User: The target is aspartate-semialdehyde dehydrogenase from Alphaproteobacteria, possibly just one domain: MNIWNFDLRSLAAASILILSACSAEPSKDAGSADETTPEQNGAAPSTGSDAAVQSDAVLAVDGEGLRLFNPTSGSASPIPFGRPQADVLAPLERMRGPAGQGVNQDCGAGPVEYASWPDGLSLVFQDGRFAGWGLDGRAAGALTTASGIGPGSTRAALDAVYGDVRVTRTSLGNEFSAGSFSGVLDGPNATSLITDMWAGTSCVAR

The starting binder is a nanobody: QVQLVESGGGLVQVGGSLRLSCVVSGSQTGHGGVGWYRQAPGKRREMVADISIFGFIRYAGSVKGRFTISRDNAKKTSYLQMNNVKPEDTGVYYCRLASSNTYWGQGTQVTVSS

Predicted starting complex, target first:
């Protein structure tokens, strides 16, 4: 089993800080003078769109929502549960491509809207707000918590990071809770692997 | 340990319907997420539909609106209802656990004839 990629990429605790506008705007490249105004910075159009379109940003999950890390700047931006749906979905679709969307009327928490990507990430929205996330095994080697725990991690790695992991047998198999997120292991041993993880509102049926 | 067994394939006329079944059994007794894939002669295996452990469904564009994936948790079974079938739906249909690339069924042949 490959656990090598979880700690390299997902540990980048970075998000870009967006520079605000600069009022000393020159009319340089409108006027075509090249020496003083560097690229078209430049007046620091401090827009959030730059962070939303950067393809090197790293997405992580946690028990309170999502995080975006920018490995270049070292910045991190939380995306907590409760945020309006459009404010979560739009930036993620710019990063990851369009999500498949649907409604689960039979969710135990009541009807939800969801957005899913082919790499195994799903987001749950309820009452127009970000309410939960889920990862399945397709996210192995790509999506993790900031500490590198995700699908494909061992039970031993989970225990090394979280001090109070509890595992019970349910109709899902070896279901665990680790603080504010939960998941499933493919067996009862220290070498068993996480196959699925979720936090917040969940539609997991037992 | 985990086994997936597809059934329900066969010959179906263009515009007809067919229902495939995938029964999951073994050490992981949960019904997890299941994906349906197909392989036409000379082509790569392609995703058709899947349903996650969370009950979230995706379809390939070529089958959306014609095929429906569902599951029966008590029977540990996933179904693929194929309606309004076309000649390009011909192929071997496989189910797989959505959380693993390792566990596949043996496949069931679907042949669409005019």
């Amino acid at each position: 089993m490959n656990i090598w990629n979880f700690d390299l990429r997902s540990l980048a605790a970075a998000s870009i800080l967006i520079l605000s506008a600069c009022s000393a705007e020159p009319s340089k490249d409108a006027g075509s003078a090249d020496e003083t105004t560097p690229e078209q910075n430049g007046a620091a159009p401090s827009t959030g769109s730059d962070a939303a379109v950067q393809s090197d940003a790293v997405l992580a999950v946690d028990g309170e929502g999502l995080r975006l890390f920018n490995p270049t700047s070292g910045s991190a931006s939380p995306i907590p549960f409760g945020r309006p749906q459009a404010d979560v979905l739009a930036p993620l679709e710019r990063m990851r491509g369009p999500a498949g969307q649907g409604v689960n009327q039979d969710c135990g928490a009541g009807p939800v809207e969801y957005a899913s990507w082919p790499d195994g990430l799903s987001l749950v929205f309820q009452d127009g707000r970000f309410a939960g996330w889920g990862l399945d095994g397709r996210a192995a080697g790509a999506l993790t918590t900031a500490s590198g725990i995700g699908p494909g991690s061992t039970r031993a790695a989970l225990d090394a990071v979280y001090g109070d992991v509890r595992v019970t047998r349910t109709s899902l198999g070896n279901e665990f809770s680790a603080g504010s997120f939960s998941g499933v292991l493919d067996g009862p041993n220290a070498t068993s692997l996480i196959t699925d993880m979720w936090a917040g509102t969940s539609c997991v049926a037992r | 340990q985990v086994q997936l067994v597809e059934s329900g394939g066969g010959l179906v006329q263009v515009g007809g319907s067919l229902r495939l079944s995938c029964v999951v059994s073994g050490s992981q007794t949960g019904h997890g997420g299941v994906g349906w894939y197909r392989q036409a002669p000379g082509k790569r295996r392609e995703m058709v539909a899947d349903i996650s452990i969370f009950g979230f469904i995706r379809y390939a564009g070529s089958v959306k609106g014609r095929f429906t994936i569902s599951r029966d948790n008590a029977k540990k079974t996933s179904y693929l209802q194929m309606n309004n079938v076309k000649p390009e739906d011909t192929g071997v249909y496989y189910c797989r656990l959505a959380s693993s690339n390792t566990y596949w069924g043996q496949g069931t042949q679907v042949t669409v004839s005019s």

What does the site look like?

Reply: Mostly strands and adjoining loops. The binder's CDR2 places F54 against target G134, L135, W198 and V204, and F56 against target Y114, S122, V124 and C203. The backbones of binder F54 and I57 hydrogen-bond to target N104 and Y114, respectively, and binder D50 forms a salt bridge with target R138.

Numbering is sequential along each chain, with no antibody scheme. All structures and binding outcomes here are computed predictions, not measurements.

User: What is the binding consequence of G30->N?

Reply: None is predicted. This CDR1 glycine grazes target S171 and L172, and asparagine only brushes L172 and G173. The starting design remains the incumbent, the best so far.

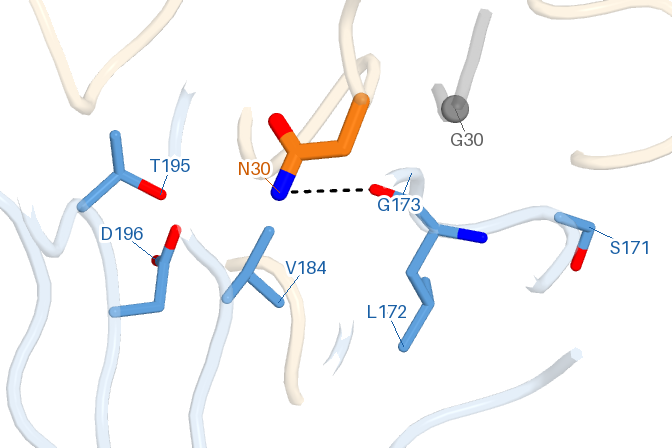
G30->N near target S171, L172 and G173, with the old side chain gray, the new one orange and target residues blue. Throughout, dashed lines are the polar contacts of just the one model drawn; only those that persist from model to model count as bonds in the text.

User: How does D50->E/R58->E affect the favorability of binding?

Reply: It goes down in the prediction. Binder D50's salt bridge, R58's packing against target S116 and P118, and F54's bond to target N104 all disappear. Although binder R58 sits near the like-charged target R138, neither glutamate finds a steady partner. The mutations' separate effects are unknown.

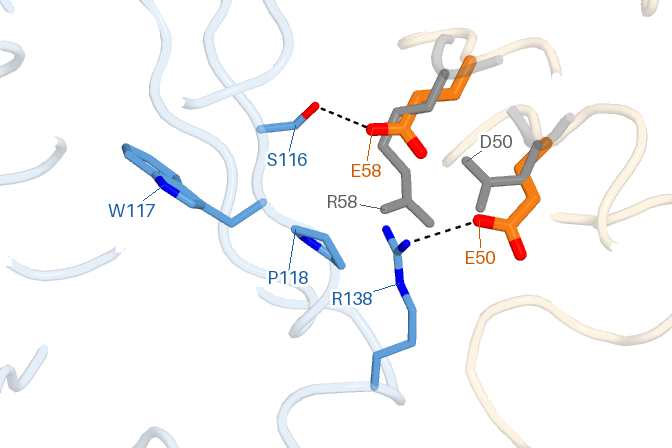
D50->E/R58->E near target S116, P118 and R138.

User: Does F54->I make the binder stick better?

Reply: No, predicted binding is worse. Isoleucine keeps target W198 and V204 and gains a backbone bond with C203, but leaves G134 and L135. The binder's D50 salt bridge also goes. A branched side chain may fill this surface less well than a flat ring.

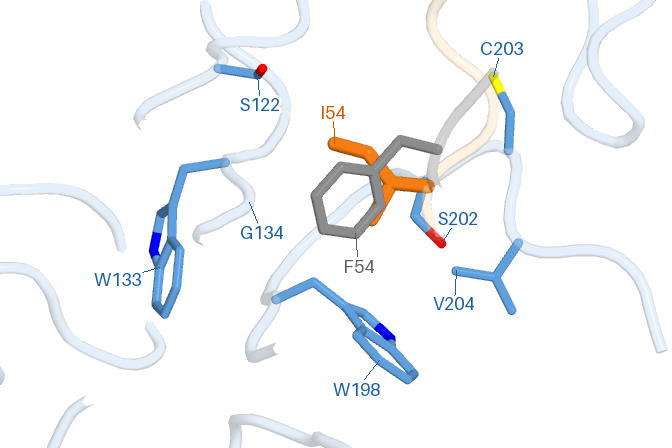
F54->I near target G134, W198, C203 and V204.

User: True or false: relative to the incumbent, F54->P favors binding.

Reply: False; it is expected to disfavor binding. The pose shifts, and of the ring's target packing partners, proline retains only W198. New backbone bonds with target C203 and V204 apparently cannot replace that broad nonpolar contact.

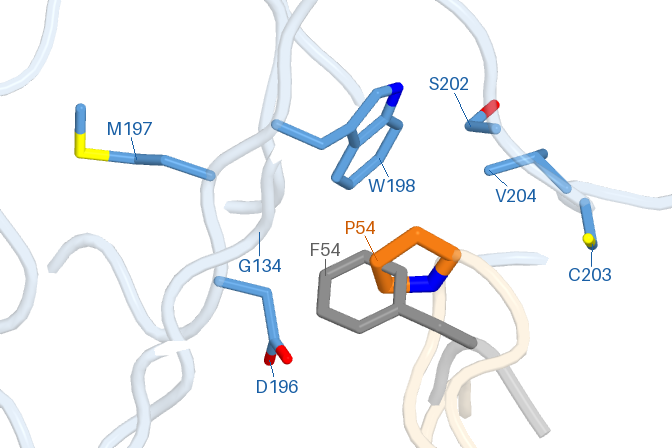
F54->P near target W198, C203 and V204.

User: Is F56->R/S99->P beneficial, detrimental or neutral?

Reply: Detrimental, with a large predicted loss. In the incumbent, F56 lies against the patch around target Y114, and S99 in CDR3 meets target T195. The mutant cannot be placed reliably, so there are no new contacts to interpret, and this pair alone cannot assign blame.

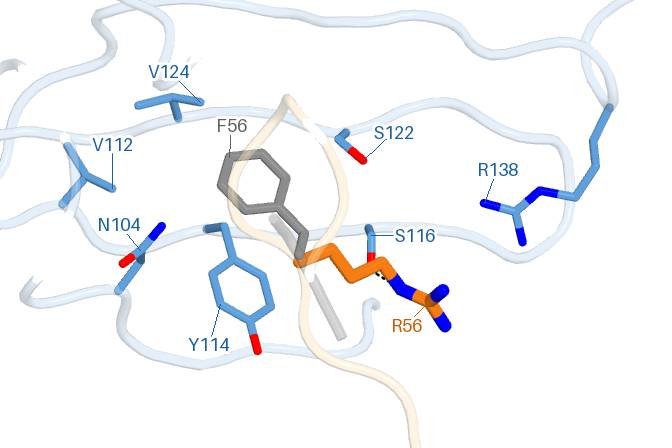
F56->R from the double mutant, near target Y114, S122 and V124.

User: What does F56->L do to affinity?

Reply: It lowers predicted affinity. Leucine reaches target Y114 but not S122, V124 or C203, and the backbone bonds from binder F54 and I57 vanish. Hydrophobicity alone seems insufficient; the ring may also hold the neighboring backbone in position.

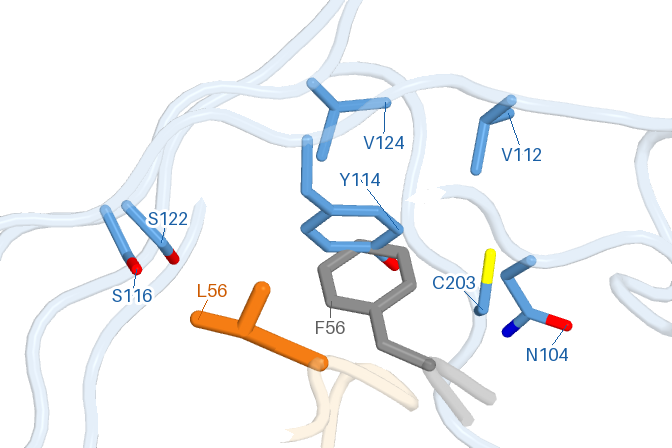
F56->L near target Y114, S122, V124 and C203.

User: Describe the binding consequence of F56->R alone.

Reply: Decline, and the computed drop is large. Again no reliable pose emerges, so this mutation does severe harm without the proline. It probably costs aromatic packing while forcing a charge into a largely nonpolar patch.

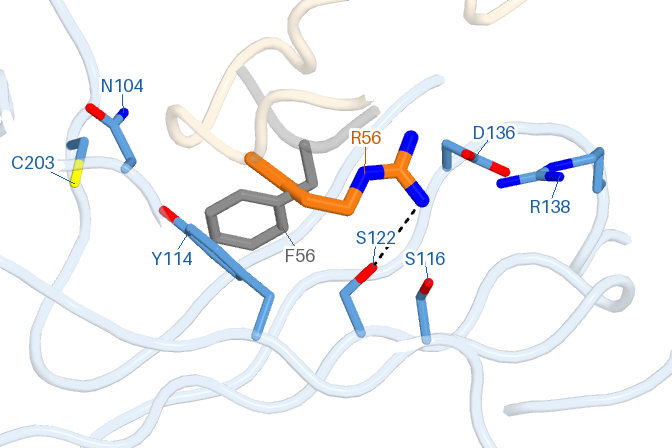
F56->R near target Y114, S122 and C203.

User: How does the favorability of binding respond to S52->F/F54->L?

Reply: It is predicted to fall. Binder S52 only skims target D136, whereas F52 meets target S116, G120 and R138. In a shifted pose, binder L54 touches target W133, G134 and S202, giving up L135, W198 and V204. Losing the ring at 54 may contribute, but neither mutation is isolated.

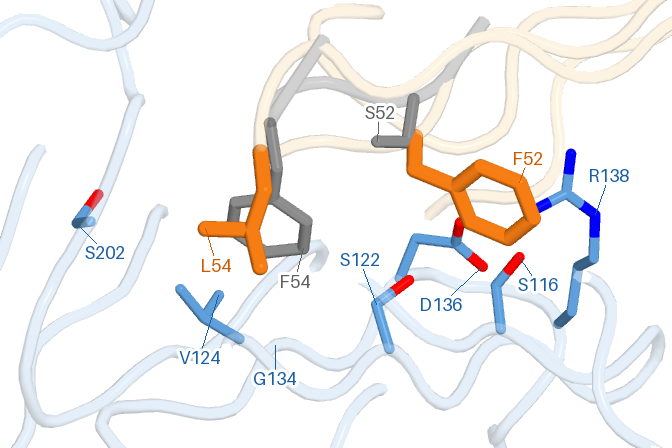
S52->F/F54->L near target S116, G134, R138 and S202.

User: Does the binder hold on better with R58->V/S99->N?

Reply: No, modelled binding worsens. Valine keeps target S116 but loses P118, while asparagine meets target T195 as serine does. Arginine's reach may be worth its proximity to target R138, though either mutation could be responsible.

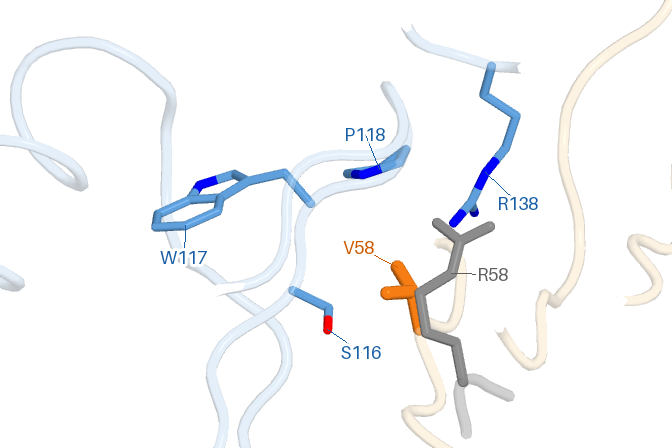
R58->V near target S116, P118 and R138.

User: True or false: F54->W favors binding over the incumbent.

Reply: False; predicted binding is about the same. Tryptophan preserves phenylalanine's contacts and adds target D136, consistent with a preference for aromatic rings here. The starting design is still the incumbent.

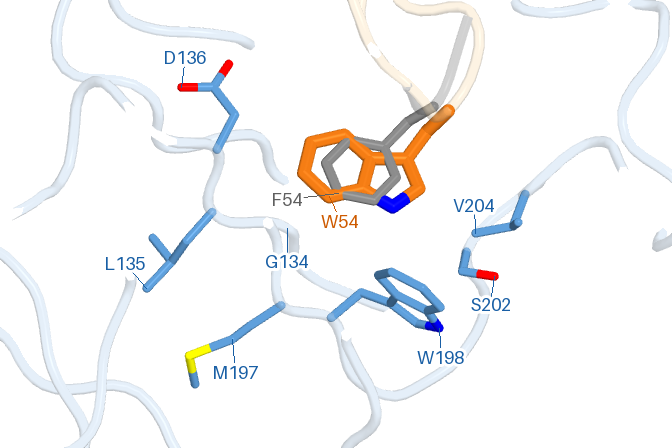
F54->W near target G134, L135, D136 and W198.

User: Choose a label for G33->L: beneficial, detrimental or neutral.

Reply: Beneficial, by prediction, and this mutant becomes the incumbent. The CDR1 glycine has no steady contact, whereas leucine rests against target R138, plausibly along its hydrocarbon stretch. The pose shifts: binder I53 trades target L172 for W198 and V204, and binder N73 picks up L172. The new packing seems to outweigh losing the D50 salt bridge and binder R58's contact with target P118.

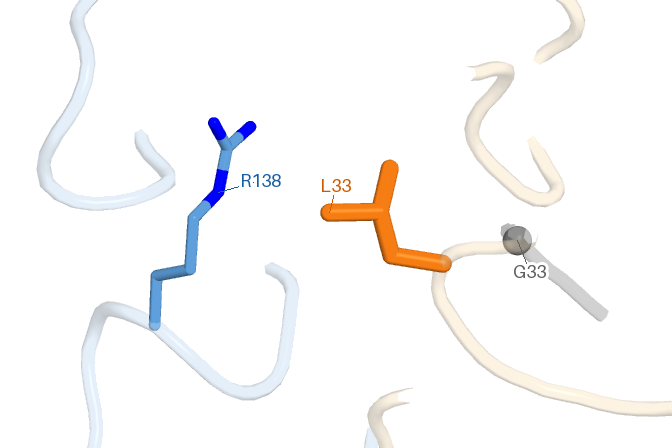
G33->L beside target R138.

User: What happens to affinity with R96->S?

Reply: Nothing meaningful; computed affinity holds steady. Neither side chain at this CDR3 position makes lasting contact with the target, and the incumbent keeps R96.

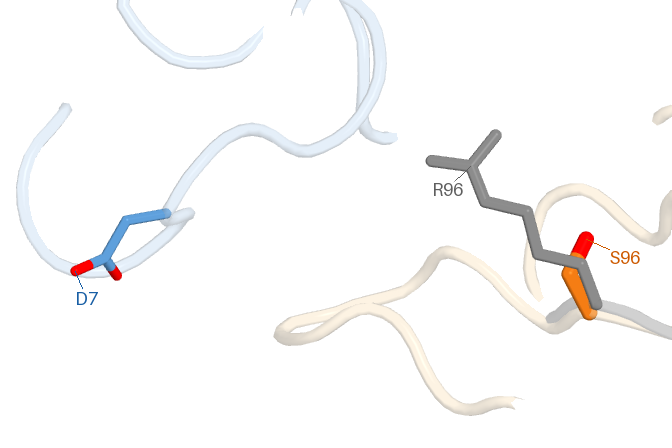
R96->S with target D7.

User: A verdict on the effect of S27->Y on binding?

Reply: None, as modelled. Tyrosine reaches from CDR1 to target P188, where serine has no stable partner. That extra loop contact apparently adds little, and the mutation is not kept.

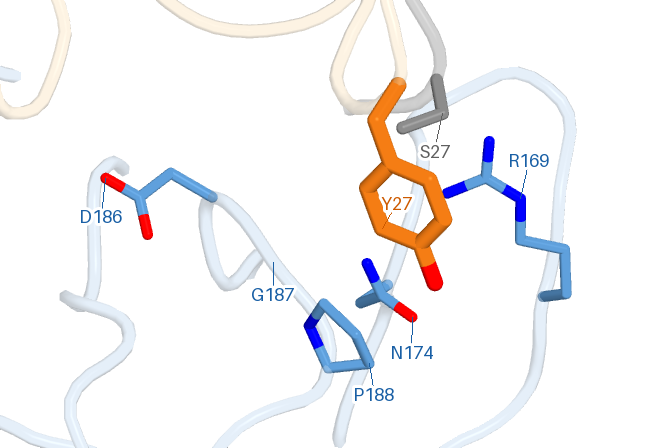
S27->Y near target D186, G187 and P188, with the old binder laid onto the new pose.

User: How does G32->P/S52->N affect the thermodynamic favorability of binding?

Reply: It goes up in the prediction, so both join L33 in the incumbent. Binder S52 has no steady contact at this stage, but N52 packs against and hydrogen-bonds to target D136, an amide suiting a carboxylate. Binder P32 gives up glycine's faint touch on target D196.

The pose shifts, binder G30 and H31 bond to the backbones of target L172 and A205, respectively, and the D50 salt bridge returns. Binder I53 and N73 lose their recently gained contacts. Proline may help by stiffening CDR1, but the credit cannot be divided.

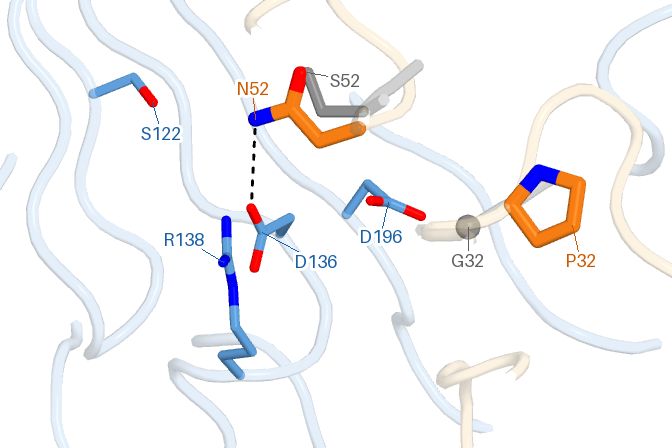
G32->P/S52->N near target S122, D136, R138 and D196.

User: Does F54->W make this incumbent stick better?

Reply: No, expected binding stays roughly where it is. The larger ring adds target S122, D136 and C203, while binder N52 exchanges target D136 for a hydrogen bond to S122. Gains and losses may cancel, and F54 stays.

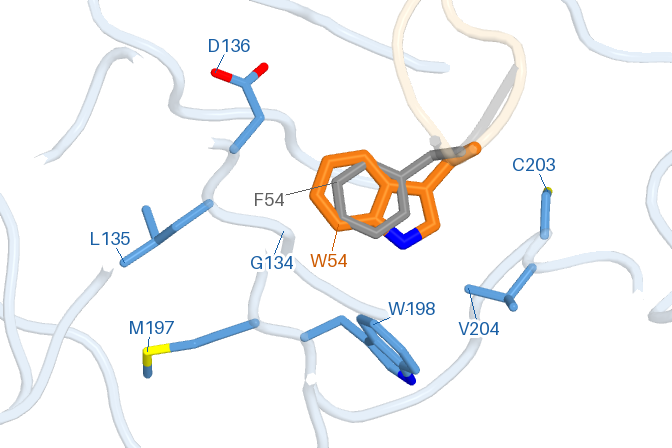
F54->W near target D136, W198, C203 and V204.

User: True or false: relative to the incumbent, L33->Q favors binding.

Reply: True, according to the prediction, and it is kept. Glutamine retains leucine's contact with target R138 and adds D136. Binder N52 gains a hydrogen bond to target S122, and binder A98 meets target R138. A long, neutral polar side chain plausibly suits this charged pair better than a purely nonpolar one.

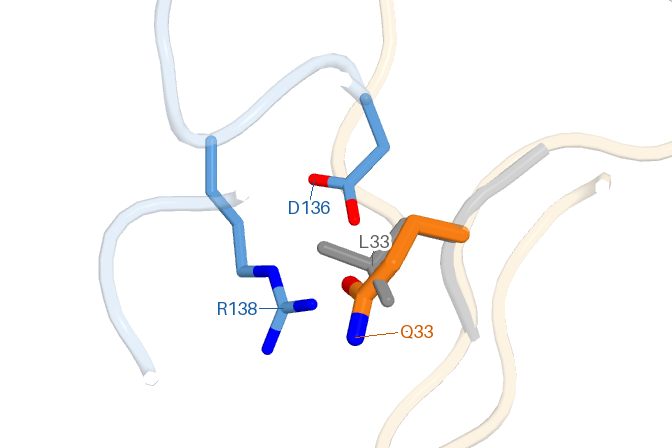
L33->Q near target D136 and R138, with the old binder laid onto the new pose.

User: Which design is best overall?

Reply: The one carrying G32->P/G33->Q/S52->N, predicted to bind far better than the start, with a confidently modelled interface: QVQLVESGGGLVQVGGSLRLSCVVSGSQTGHPQVGWYRQAPGKRREMVADINIFGFIRYAGSVKGRFTISRDNAKKTSYLQMNNVKPEDTGVYYCRLASSNTYWGQGTQVTVSS

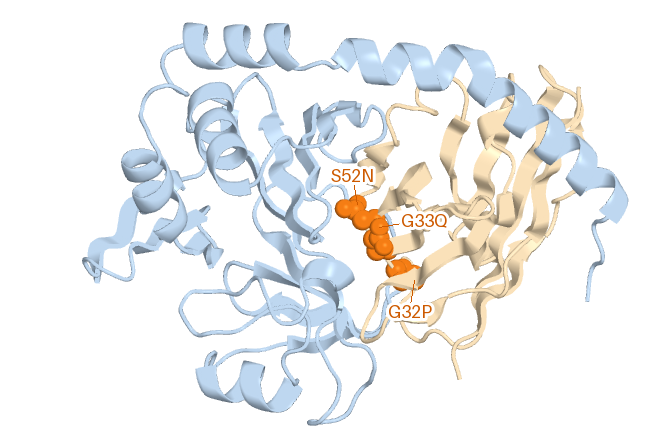
The final complex, with the target pale blue, the binder pale orange and side chains that differ from the start as orange spheres.

User: What does this target want from a binder?

Reply: The predictions favor two aromatic anchors in CDR2: phenylalanine or tryptophan at 54 against target G134, L135, W198 and V204, and phenylalanine at 56 against target Y114, V124 and C203. Around target D136 and R138, they favor polar binder residues: Q33, the salt-bridging D50, and N52 together with P32. Binder R58 seems worth retaining, though it is only changed alongside other positions.

They disfavor aliphatic residues or proline at 54, leucine and especially arginine at 56, and paired glutamates at 50 and 58. Simply adding contact, as with tyrosine at 27 or a larger ring at 54, brings no predicted gain.